Substitutions in a minibinder against a Selenomonas artemidis glyoxalase family protein

The target is a glyoxalase family protein from Selenomonas artemidis, or possibly one domain of it.

Target sequence: MIQIRHAGIYVRDLLQMQTFYRQVFHMHVICDREELKNELRGVLTGTPDARILITKLITPQGKVSGYGDMVELLEVRSLTENKSSDDADHPTIPCNSITAAGTIHLCFAVDDLTETLSVLETYGGRILIPATVLDNGRSCAFAADPEGNILEIIE

The site spans a target helix carrying Leu15, Gln16, Thr19, Arg22 and Gln23, and strands carrying His28, Val29, Asp32, Arg33 and Arg77, with Thr122 and Tyr123 on another helix. The binder has 67 residues and three helices.

Starting binder: VPLSDAELLEALRKANGDEAEALRKARLFELFPGDPNREPTEEEEEEVYDSLDAAAFELYLAERRRR

All structures and binding changes here are computed predictions, and none has been checked by experiment. Each mutant is made from and compared with the template, meaning the best design so far. Substitutions are always in the binder.

1. Aspartate 53 to glutamate underperforms in silico. In the binder's third helix, Asp53 hydrogen-bonds to target Thr19 and Gln23 and forms a salt bridge with Arg22. Glutamate keeps the bridge but loses the hydrogen bonds, which suggests that its extra methylene carries the carboxylate out of position.

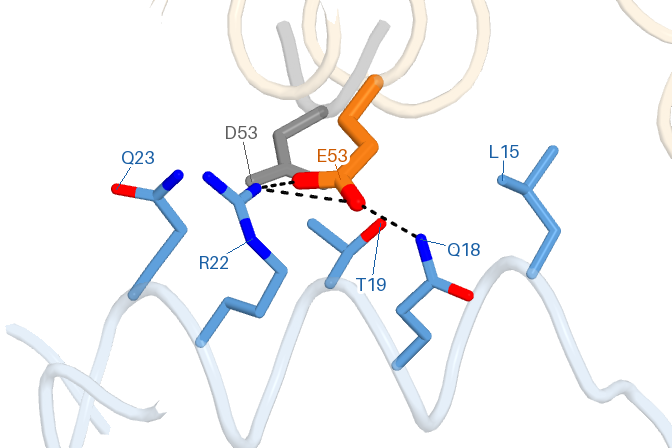
Aspartate 53 to glutamate beside target Thr19, Arg22 and Gln23, with the old side chain gray, the new one orange and target residues blue. Dashes in these pictures mark polar contacts in a single prediction; the text follows the consensus of the predictions, so the two can differ.

2. With phenylalanine 57 to glutamine and tyrosine 60 to leucine, the modelled interface deteriorates sharply. In the template's third helix, Phe57 rests against target Thr122 and Tyr123, and Tyr60 against Gln16 and Gly124. The mutant cannot be placed reliably on the target. Losing hydrophobic surface at 57 is a plausible cause, but the two substitutions cannot be separated.

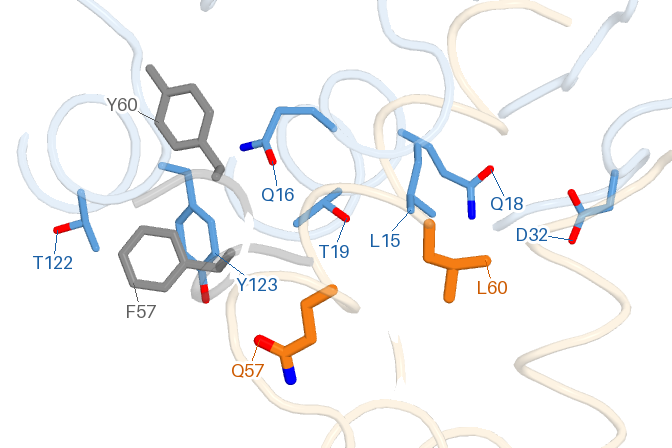
Phenylalanine 57 to glutamine and tyrosine 60 to leucine, laid onto the template's pose, near target Gln16, Thr122 and Tyr123.

3. Lysine 14 to histidine, with aspartate 53 to glutamate, gives a large predicted loss. The backbone of Lys14, in the first helix, hydrogen-bonds to target Arg77, which histidine only grazes. Glu53 trades the bonds to target Thr19 and Gln23 for one to Gln18, and binder Leu9 and Arg13 come off target Leu15. Since Glu53 alone costs less, histidine probably adds to the damage.

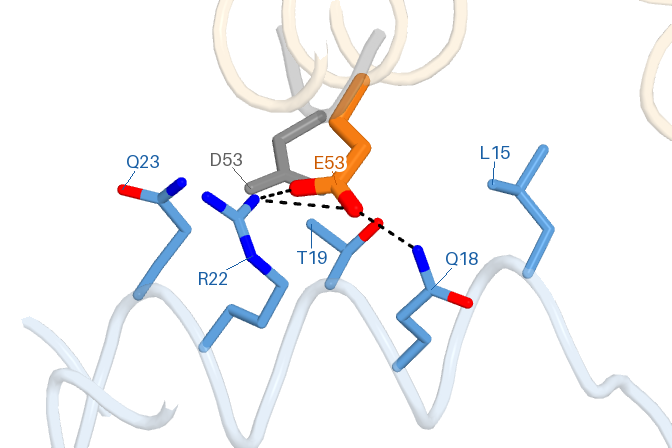
Aspartate 53 to glutamate with target Gln18, Thr19, Arg22 and Gln23.

4. Asparagine 16 to aspartate makes no appreciable difference in the calculation. Asn16, in the loop after the first helix, only brushes target Arg33 and Arg51, whereas aspartate forms a salt bridge with Arg51. An exposed ion pair may do little more than repay the cost of shedding water. The template keeps asparagine.

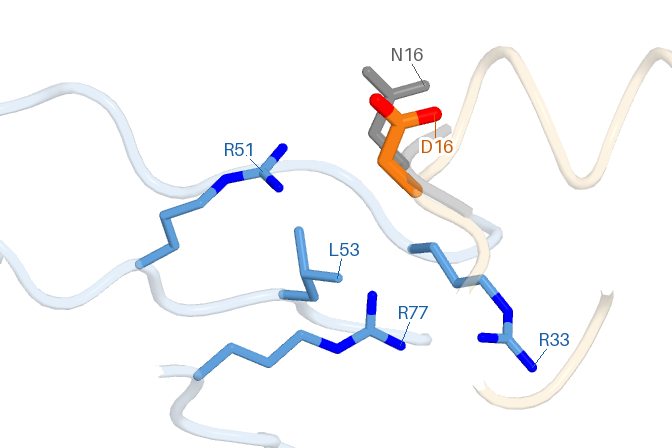
Asparagine 16 to aspartate near target Arg33, Arg51 and Arg77.

5. The calculation strongly disfavors aspartate 53 to glutamate combined with phenylalanine 57 to tyrosine. Glu53 retains a hydrogen bond to target Gln23 but none to Thr19, and Tyr57 lies against Thr122 and Tyr123 as phenylalanine does. Binder Leu9 and Tyr60 lose touch with target Leu15 and Gln16, respectively. The loss exceeds that of Glu53 alone, so the added hydroxyl may suit this patch poorly.

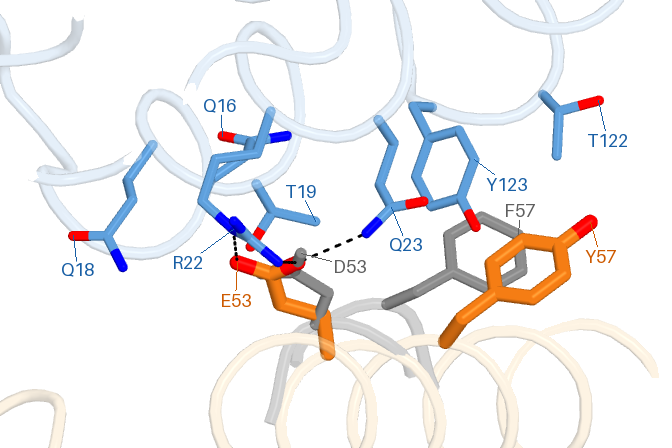
Aspartate 53 to glutamate and phenylalanine 57 to tyrosine, with target Thr19, Arg22, Gln23, Thr122 and Tyr123.

6. Alanine 15 to glycine brings a predicted loss. The backbone of this loop residue hydrogen-bonds to target Arg33 both before and after, but binder Leu9 no longer meets target Leu15. Glycine's flexibility may loosen the end of the first helix, although the contacts do not establish this.

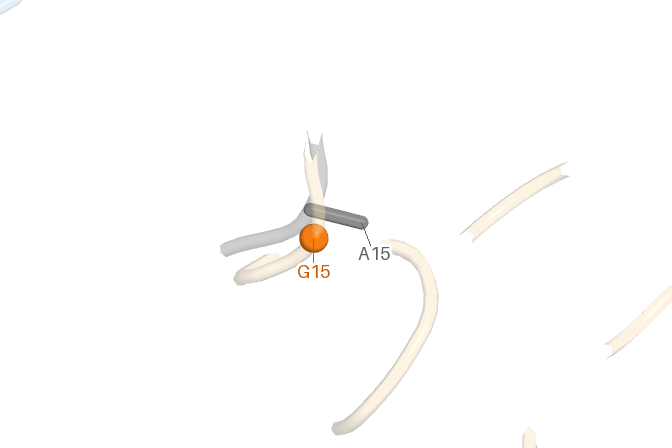
Alanine 15 to glycine, with no target residue close enough to be drawn.

7. Arginine 13 to glutamine, together with aspartate 53 to histidine, underperforms by a wide margin in silico. In the template, Arg13 of the first helix pairs with target Asp13, lies against Leu15 and makes backbone hydrogen bonds to Arg33 and Arg77, while Asp53 pairs with target Arg22. No dependable binding arrangement emerges for the mutant. Each substitution removes a complementary charge, and either could be responsible.

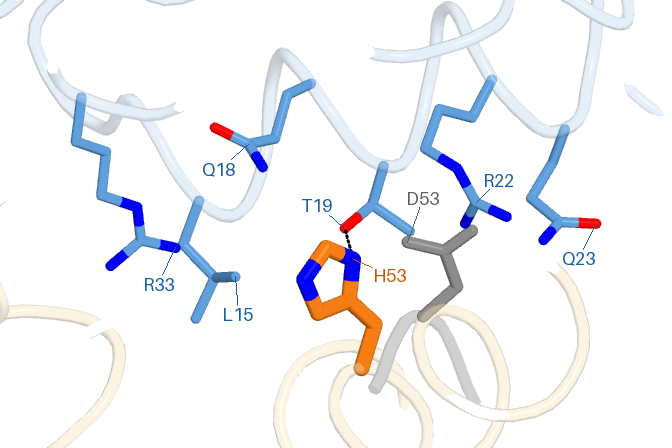
Aspartate 53 to histidine near target Thr19, Arg22 and Gln23.

8. Leucine 12 to tryptophan makes the modelled interface deteriorate markedly. Leu12, in the first helix, engages target Arg33 through its backbone. Tryptophan keeps that bond and adds packing against Leu15 and Arg33. However, binder Leu9 leaves target Leu15, and binder Arg13 loses its links to target Asp13 and Arg33. The bulky ring appears to make its contacts at its neighbors' expense.

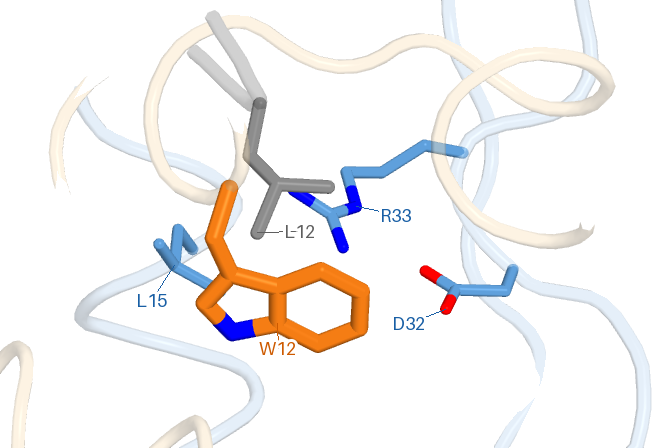
Leucine 12 to tryptophan beside target Leu15, Asp32 and Arg33.

9. Leucine 9 to isoleucine outperforms the template in silico. Both side chains pack from the first helix onto target Leu15, and binder Arg13 actually loses its contact there. The contacts do not explain the gain, though the beta-branched shape may fit this hydrophobic spot better. This mutant becomes the template.

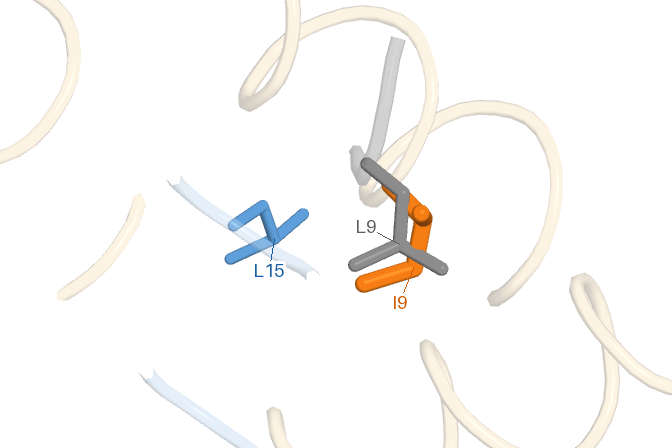
Leucine 9 to isoleucine against target Leu15.

10. A large predicted loss follows arginine 24 to methionine with tyrosine 60 to glutamate. Arg24 reaches from the second helix to form a salt bridge with target Asp32, which uncharged methionine scarcely contacts. Glu60 gives up the tyrosine's packing on target Gln16, and binder Ala56 comes away from target Leu15. The broken salt bridge is a likely contributor, but it is not tested alone.

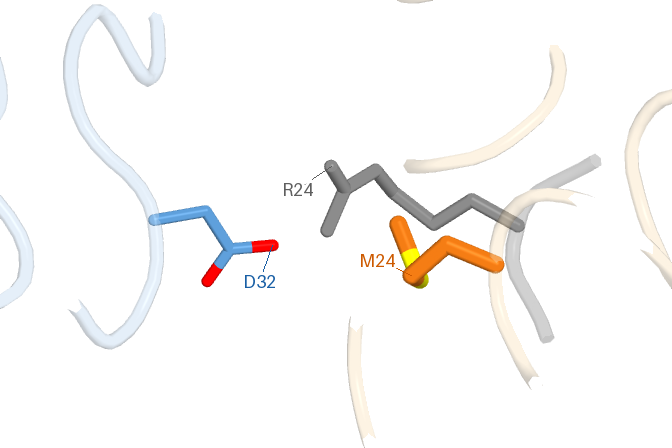
Arginine 24 to methionine near target Asp32.

11. Leucine 12 to isoleucine, paired with glutamate 42 to arginine, is disfavored by the calculation. Ile12 keeps the backbone bond to target Arg33 and adds contact with Leu15. In the third helix, the salt bridge from Glu42 to target Lys63 gives way to two positive charges close together. Repulsion is a natural explanation, though isoleucine may share the blame.

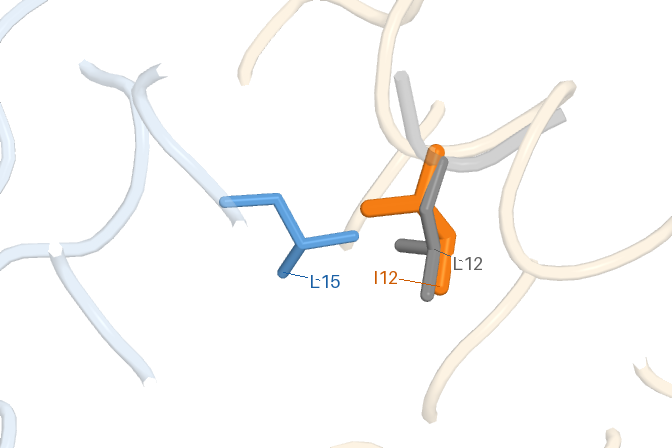
Leucine 12 to isoleucine beside target Leu15.

12. Valine 1 to methionine and glutamate 45 to glutamine leave predicted binding essentially unchanged. Neither the amino terminus nor position 45, in the third helix, has a lasting contact with the target before or after, which fits the flat result. Neither substitution is carried forward here.

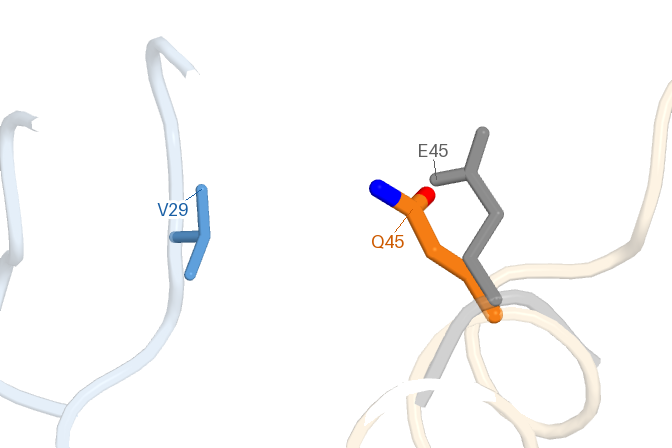
Glutamate 45 to glutamine near target Val29.

13. Asparagine 16 to aspartate with tyrosine 60 to threonine performs on a par with the template in silico. Asp16 again pairs with target Arg51, while the short threonine loses the tyrosine's contact with target Gln16. As Asp16 alone is neutral in an earlier template, the ring at 60 looks dispensable. That points toward positions 57 and 24 as the sources of the losses in mutants 2 and 10, although those carry different residues at 60. The template stands.

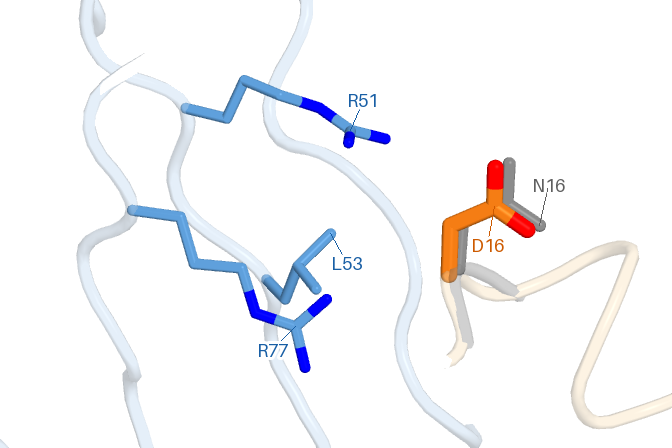
Asparagine 16 to aspartate with target Arg51, Leu53 and Arg77.

14. The calculation is indifferent to asparagine 16 to aspartate combined with proline 36 to glutamate. The salt bridge to target Arg51 appears once more without benefit, and loop position 36 makes no persistent target contact as either residue. The template is unchanged.

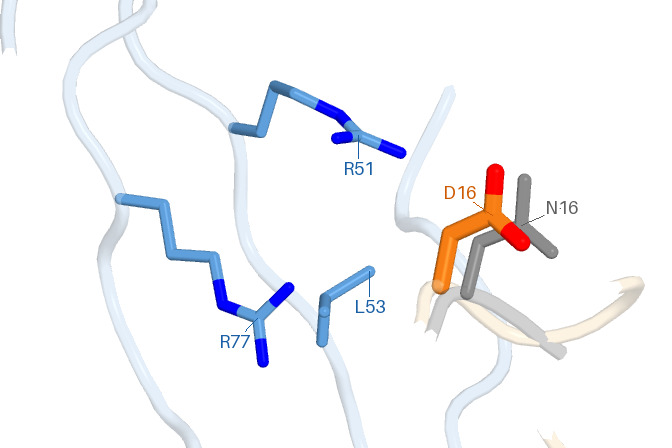
Asparagine 16 to aspartate near target Arg51 and Arg77.

15. With glutamate 45 to glutamine and phenylalanine 57 to leucine, the modelled interface improves. Gln45 still has no stable contact, and Leu57 takes over the packing on target Thr122 and Tyr123, while binder Ala56 leaves target Leu15. Because Gln45 brings no gain in mutant 12, leucine is the likelier cause, though it is not tested alone. A smaller, fully nonpolar side chain may settle more easily here. Both substitutions enter the template.

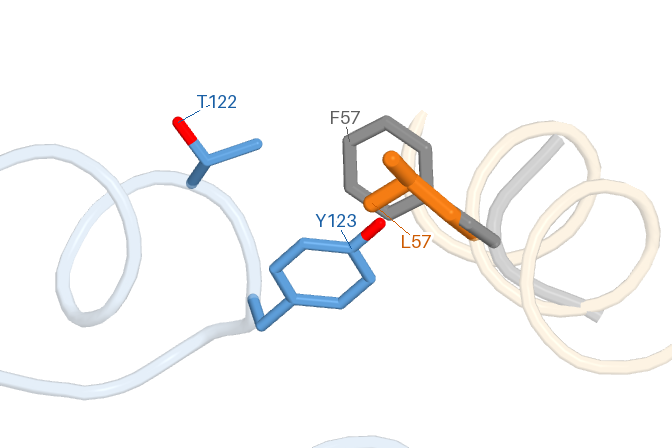
Phenylalanine 57 to leucine against target Thr122 and Tyr123.

16. Arginine 13 to tyrosine with glutamate 46 to glycine is heavily disfavored by the calculation. Tyr13 preserves the contacts with target Leu15 and Arg77 and adds a hydrogen bond to Asp13, although binder Ala15 loses its backbone bond to Arg77. Glycine removes Glu46's salt bridge with target Arg22 and its hydrogen bond to His28, and may also destabilize the third helix. Position 46 is the more obvious suspect, but the effects are not separated.

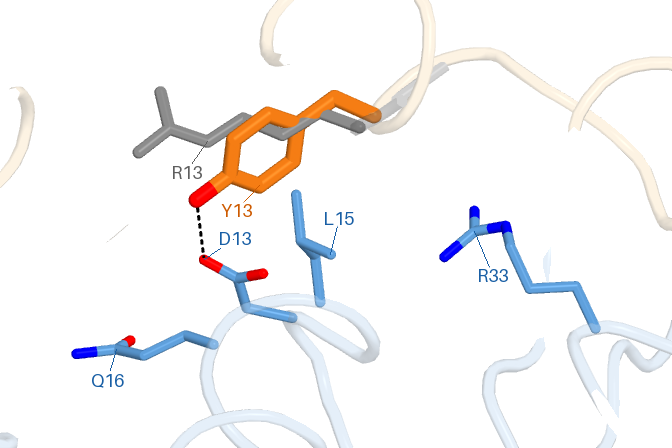
Arginine 13 to tyrosine near target Asp13, Leu15 and Arg33.

The best design is mutant 15, which carries leucine 9 to isoleucine, glutamate 45 to glutamine and phenylalanine 57 to leucine. It outperforms the starting binder in silico, and its interface is predicted with confidence.

Final binder: VPLSDAELIEALRKANGDEAEALRKARLFELFPGDPNREPTEEEQEEVYDSLDAAALELYLAERRRR

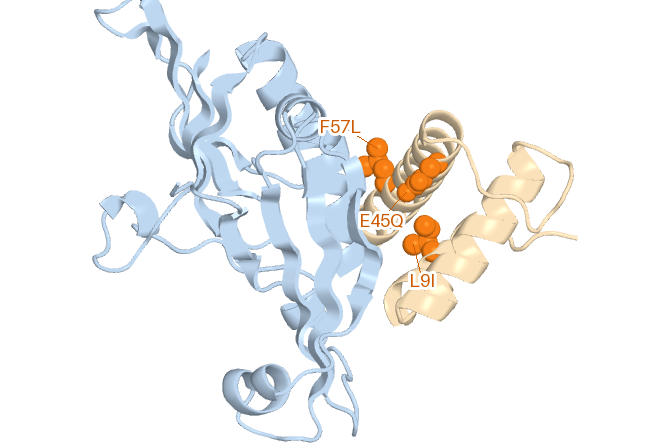
The final complex, with the target pale blue, the binder pale orange and side chains that differ from the start as orange spheres.

The predictions favor an acidic face on the binder's third helix. Glu46, Asp50 and Asp53 surround target Arg22, and Glu42 meets target Lys63. Position 53 does best as the short aspartate, which also bonds to target Thr19 and Gln23. Target Asp32 is met by binder Arg24 and Tyr49, although Tyr49 and Asp50 are never varied.

The favored hydrophobic side chains are aliphatic and of moderate size: isoleucine at 9 against target Leu15, and probably leucine at 57 against target Thr122 and Tyr123. Binder residues 12 to 15 hold target Arg33 and Arg77 through backbone hydrogen bonds, and the calculations prefer their original side chains. Positions 1, 16, 36, 45 and 60 tolerate at least some change.

The results argue against tryptophan at 12, glycine at 15 and glutamate at 53. On weaker evidence from paired substitutions, they also discourage polar groups at 57, histidine at 14, and removing or reversing the charges at 13, 24, 42 and 46. An added contact, even a salt bridge, does not by itself bring a predicted gain.